User: A tyrosine in a loop, with acidic residues and a helical patch of isoleucines nearby, marks this site on an anti-sigma factor antagonist from Solirubrobacterales. What suits it in a minibinder?

Target sequence: MSSLARIVVEQHGAFPVVAIEGEVDASNATEISRSIDAALSNHSIALVVDLTETGYLDSAGINLLFALGARLRDRQQRLLLVVDPASPVARIVAISGLAVAERTEETRAAALEQAHAGL

Starting binder: SPINLSPADFAVLRRLQQAHRNLDKAGREAHERLREIRRKGKRADEEDKRKEEEAFQKHARAWAEYLPIQTEYNRRLRRAAQQ

Expert: All structures and binding effects here are computed estimates that only experiments could confirm. The binder starts with its first helix along the target's Ser59, Tyr56 and Glu23, and its second against Ile92 and Ile95. Every replacement is in the binder, and each trial is compared with the best design so far.

User: The binder's His59 rests against the target's Ile92. What does His59Leu do?

Expert: Predicted binding is greatly improved, and Leu59 is carried forward. It packs against the target's Ile95, probably suiting this hydrophobic patch better than a polar ring. Elsewhere, the binder's Arg38 shifts to form a salt bridge with the target's Glu23 and a hydrogen bond to its Gly55 backbone.

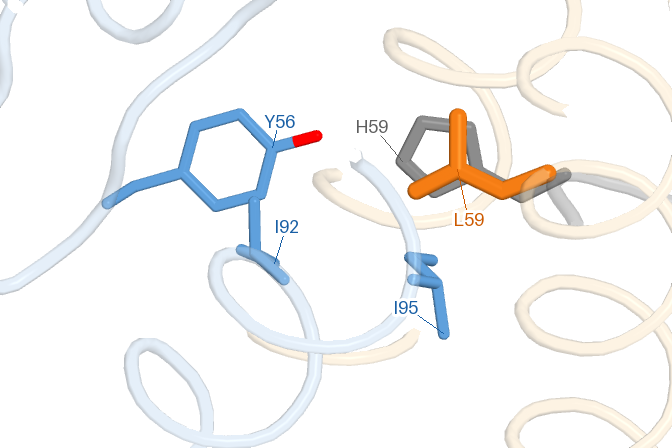
His59Leu, with the old side chain gray, the new one orange and the target's Tyr56, Ile92 and Ile95 blue. Only one of the repeated predictions is pictured each time, with dashes for its possible hydrogen bonds; the text follows the consensus of the predictions, so the two can differ.

User: Ala60 also touches the target's Ile95. How about Ala60Leu?

Expert: It is predicted to be highly deleterious. No reliable binding arrangement emerges, perhaps because there is too little room for leucine.

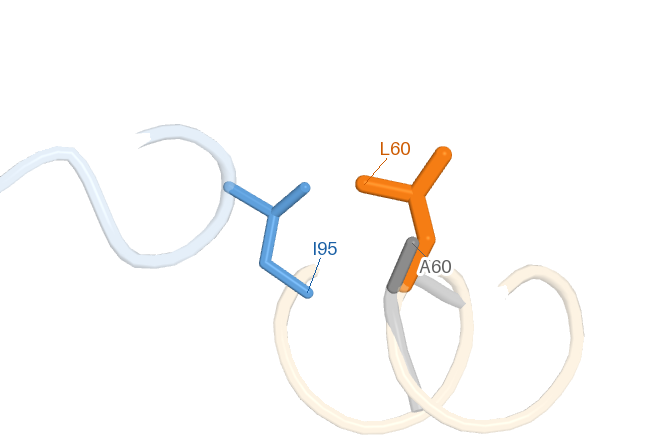
Ala60Leu beside the target's Ile95.

User: His31 hydrogen-bonds to the target's Glu23 and leans on its Tyr56. What happens with His31Glu?

Expert: This is a much poorer predicted binder, with no dependable placement on the target. A carboxylate facing Glu23 would likely be repelled.

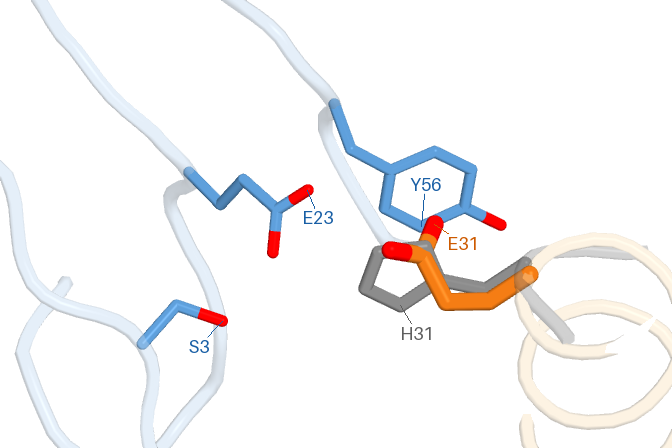
His31Glu overlaid on the earlier pose, near the target's Ser3, Glu23 and Tyr56.

User: Arg38 holds the target's Glu23 and Gly55, while Leu59 meets its Ile95. What about Arg38Gln with Leu59Gln?

Expert: The pair is predicted to weaken binding sharply. Gln38 makes no lasting contact, and Gln59 lies against the target's Ile92. Losing a charge pair and adding polarity at a hydrophobic patch could both matter, but this trial cannot separate them.

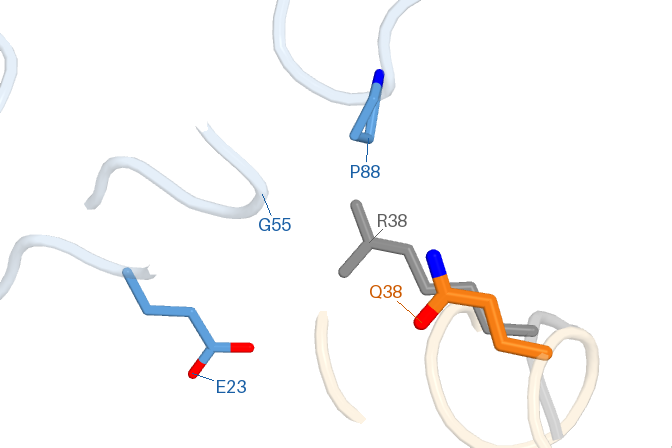
Arg38Gln near the target's Glu23, Gly55 and Pro88.

User: Back at His31, which contacts the target's Glu23 and Tyr56, how does His31Asn fare?

Expert: Predicted binding is greatly reduced. Asn31 still touches Tyr56 but loses the bond to Glu23, possibly because it is too short. The binder's Arg38 also loses its salt bridge and backbone hydrogen bond.

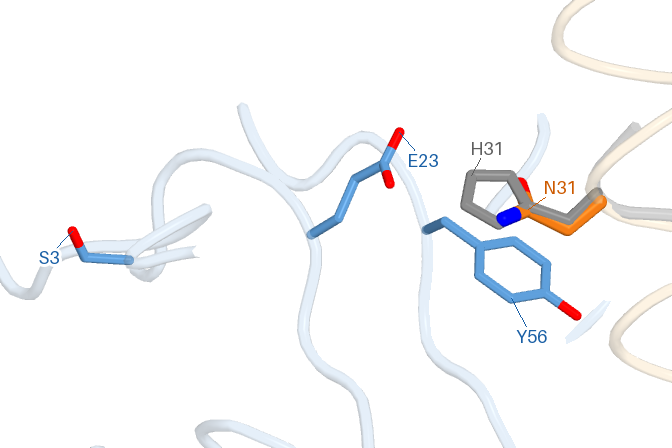
His31Asn with the target's Ser3, Glu23 and Tyr56.

User: Leu67 only grazes the target's Ser96 and Gly97. And Leu67Met?

Expert: It is predicted to be neutral, so leucine stays. Methionine reaches the target's Phe66, but exchanging hydrophobic contacts at the edge of the site seems to add little.

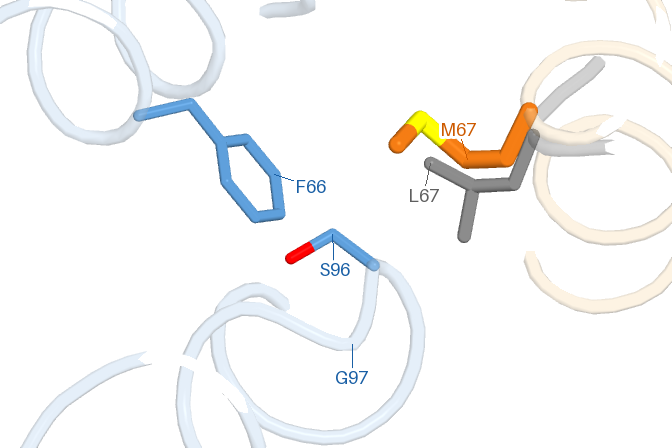
Leu67Met with the target's Phe66, Ser96 and Gly97.

User: What about Ala60Phe, where alanine sits against the target's Ile95?

Expert: It is predicted to be very damaging. The ring still touches Ile95, so the contacts alone give no explanation. As with leucine, crowding is plausible.

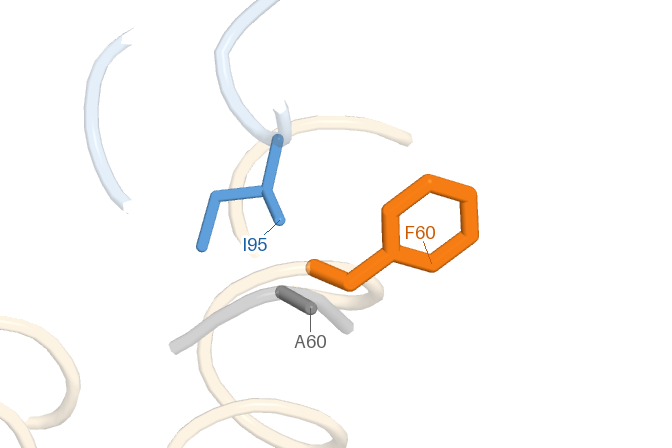
Ala60Phe next to the target's Ile95.

User: Glu53 forms a salt bridge with the target's Arg91. What does Glu53Tyr do?

Expert: It is predicted to weaken binding severely, and the binder's position becomes uncertain. A bulky, neutral ring presumably cannot stand in for the carboxylate opposite Arg91.

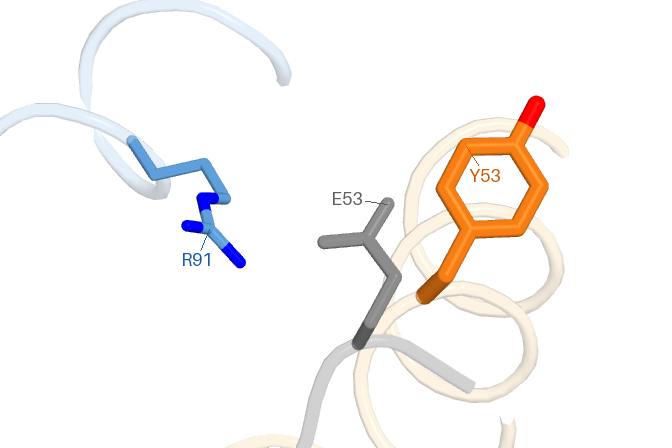
Glu53Tyr beside the target's Arg91.

User: How does Leu67His change that light contact with the target's Ser96 and Gly97?

Expert: Predicted binding is reduced. Histidine touches the target's Phe66 and hydrogen-bonds to its Ser96 backbone, but the binder's Arg38 loses its polar links to Glu23 and Gly55. That loss may outweigh the new bond.

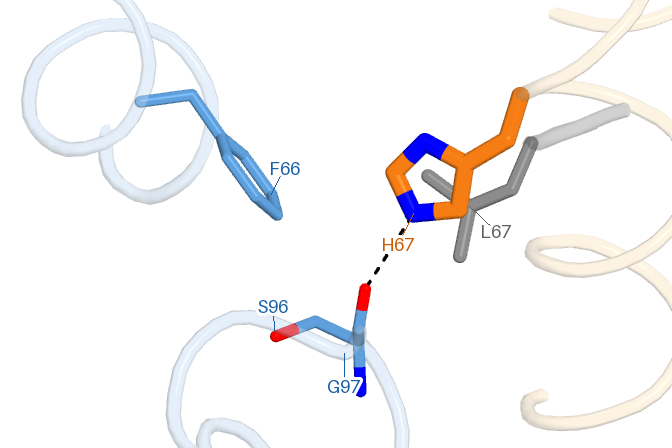
Leu67His with the target's Phe66, Ser96 and Gly97.

User: Trp63 spans the target's Ser59, Ile62, Ile95 and Ser96. What about Trp63Val?

Expert: It is predicted to be strongly deleterious, leaving no trustworthy model of the complex. Valine probably fills too little of the space that the broad indole covers.

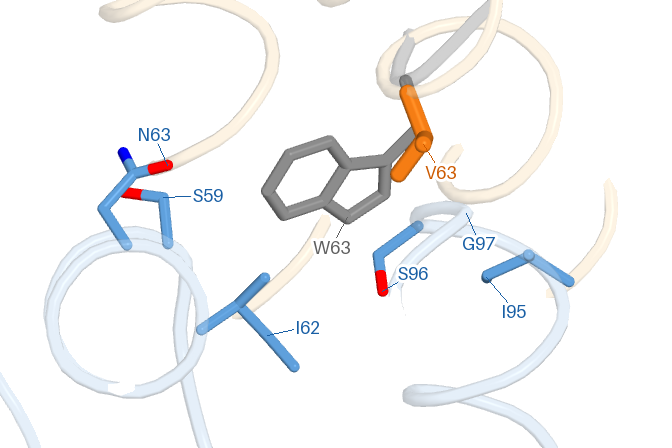
Trp63Val overlaid on the earlier pose, amid the target's Ser59, Ile62, Asn63, Ile95, Ser96 and Gly97.

User: Arg38 reaches the target's Glu23 and Gly55. How does Arg38His do?

Expert: It gives a poorer predicted binder. His38 keeps no consistent contact with the target, likely because it is shorter and mostly uncharged.

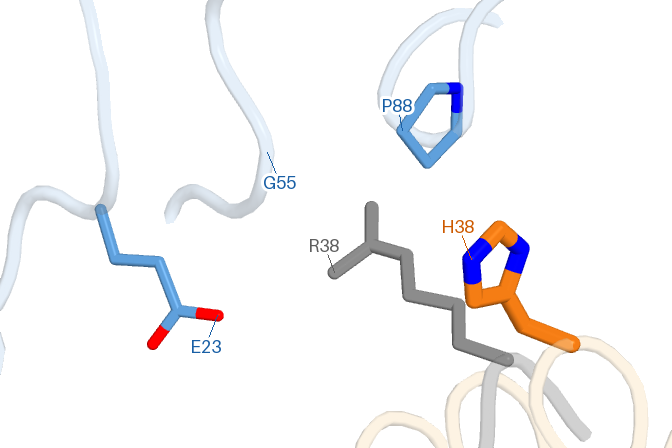
Arg38His near the target's Glu23, Gly55 and Pro88.

User: Asp24 hydrogen-bonds to the target's Ser59, and Ala60 touches its Ile95. What if Asp24Ala comes with Ala60Arg?

Expert: Together they are predicted to be highly damaging. Ala24 loses the bond, Arg60 lies against Ile95, and the binder's His31 and Arg38 both lose their bonds to the target's Glu23. Bulk at position 60 would fit the earlier trials, though neither replacement is isolated.

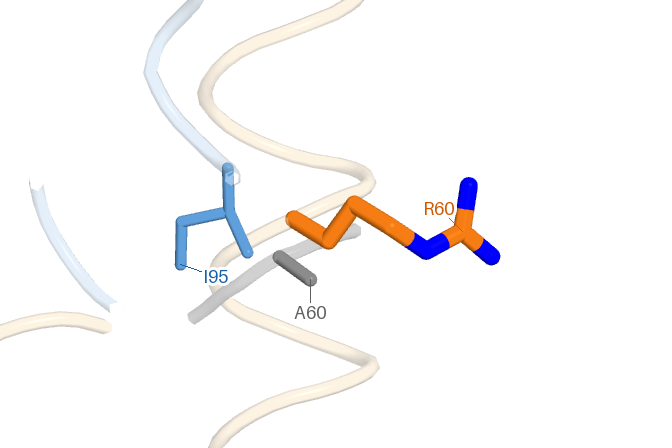
Ala60Arg beside the target's Ile95.

User: Ala30 has no stable contact, while His31 meets the target's Glu23 and Tyr56. What about Ala30Tyr with His31Arg?

Expert: The pair is predicted to strengthen binding greatly, and both join Leu59 in the best design so far. Tyr30 packs against the target's Tyr56 and Ile92. Arg31 stays against Tyr56 and forms salt bridges with the target's Glu23 and Asp25. Added aromatic packing and complementary charge may both help, in unknown shares.

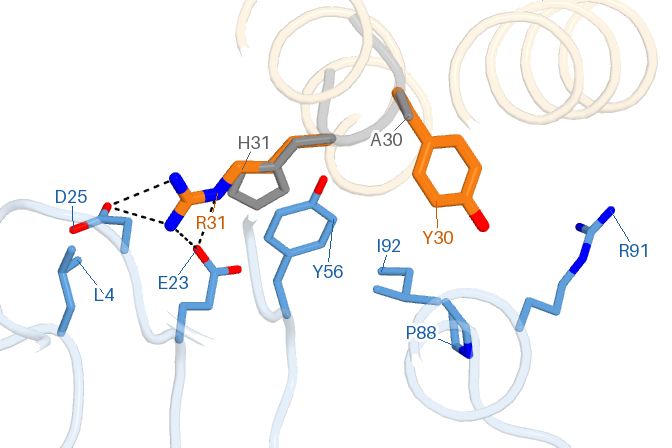
His31Arg and Ala30Tyr with the target's Leu4, Glu23, Asp25, Tyr56, Pro88, Arg91 and Ile92.

User: Arg31 now pairs with the target's Glu23 and Asp25, and Arg38 with its Glu23. How do Arg31Ile and Arg38Asn fare together?

Expert: Predicted binding is sharply reduced. Ile31 touches the target's Glu23 and Tyr56 without any salt bridge, and Asn38 has no persistent partner. Removing two positive charges from this acidic patch is the likely cost.

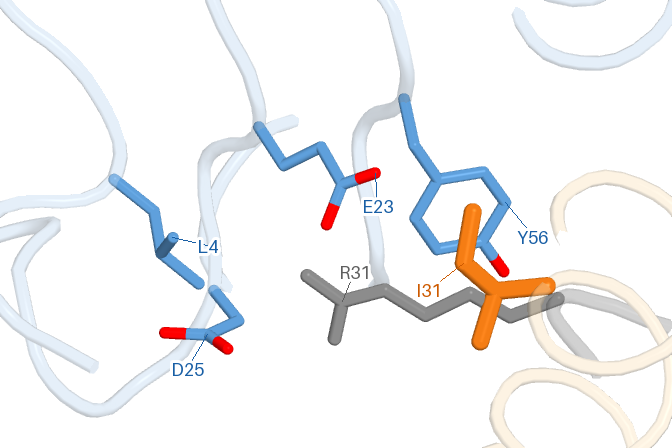
Arg31Ile with the target's Leu4, Glu23, Asp25 and Tyr56.

User: The Gly27 backbone hydrogen-bonds to the target's Tyr56, and Gln70 just brushes its Asn63. What about Gly27Tyr with Gln70Thr?

Expert: The combination is predicted to be deleterious. Tyr27 lies along the target's Tyr56 to Ser59, touches Ile92 and bonds to the Leu57 backbone, while Thr70 makes no steady contact. However, the binder's Tyr30 and Leu34 leave the target's Tyr56, and its Trp63 leaves Ser59. The new ring may displace useful packing, though Thr70 could contribute.

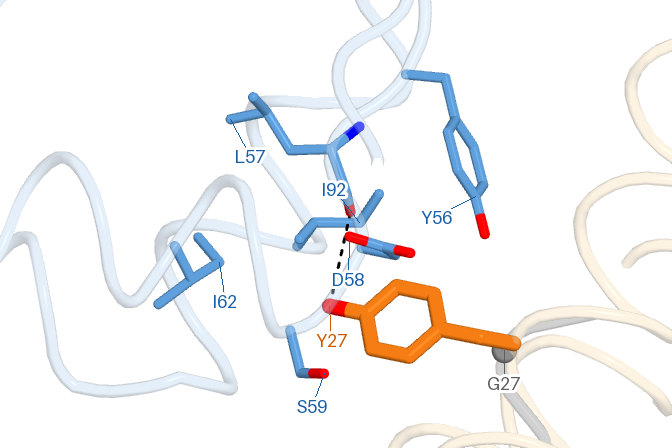
Gly27Tyr with the target's Tyr56, Leu57, Asp58, Ser59, Ile62 and Ile92.

User: Leu59 packs against the target's Ile95. What does Leu59Arg do?

Expert: It yields a far poorer predicted binder. Arg59 reaches the target's Tyr56, Ile92 and Leu57 backbone, while the binder's Tyr30 loses both its packing partners. The long, charged side chain seems to compete for that space, and it no longer touches Ile95.

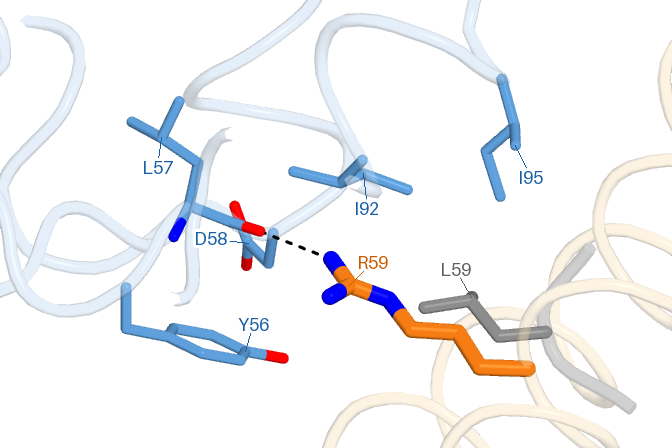
Leu59Arg with the target's Tyr56, Leu57, Asp58, Ile92 and Ile95.

User: Which design comes out best overall?

Expert: The one carrying His59Leu, Ala30Tyr and His31Arg. It is a much better predicted binder than the starting design, with a confidently modelled interface.

Final binder: SPINLSPADFAVLRRLQQAHRNLDKAGREYRERLREIRRKGKRADEEDKRKEEEAFQKLARAWAEYLPIQTEYNRRLRRAAQQ

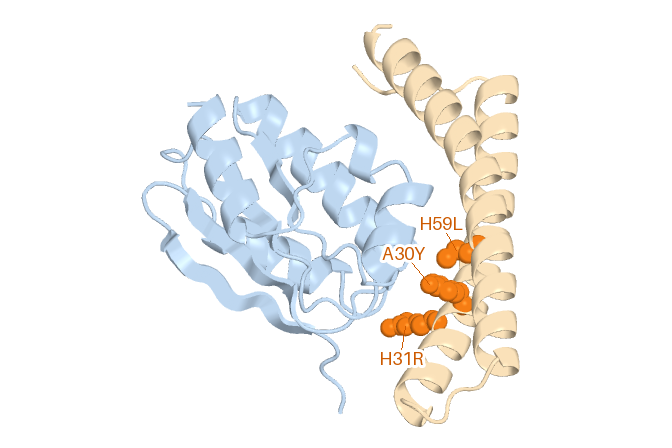
The whole final complex, with the target pale blue, the binder pale orange and the side chains that differ from the start as orange spheres.

User: So what does this target want from a binder?

Expert: The predictions favor positive charge facing the target's Glu23 and Asp25, supplied by the binder's Arg31 and Arg38 with Arg35 alongside, and an acidic Glu53 opposite the target's Arg91. They also favor hydrophobic packing, with the binder's Tyr30 across the target's Tyr56 and Ile92, its Leu59 on Ile95, and a large aromatic Trp63 between Ile62 and Ile95.

Binder position 60 does best as a small alanine, and position 67 accepts leucine or methionine. Gly27 and Asp24 hydrogen-bond to the target's Tyr56 and Ser59, though neither is tested alone. The predictions argue against acidic or short side chains at 31 and short ones at 38, polar or charged ones at 59, bulk at 60, shrinking Trp63, and new contacts that come at the expense of existing packing around the target's Tyr56.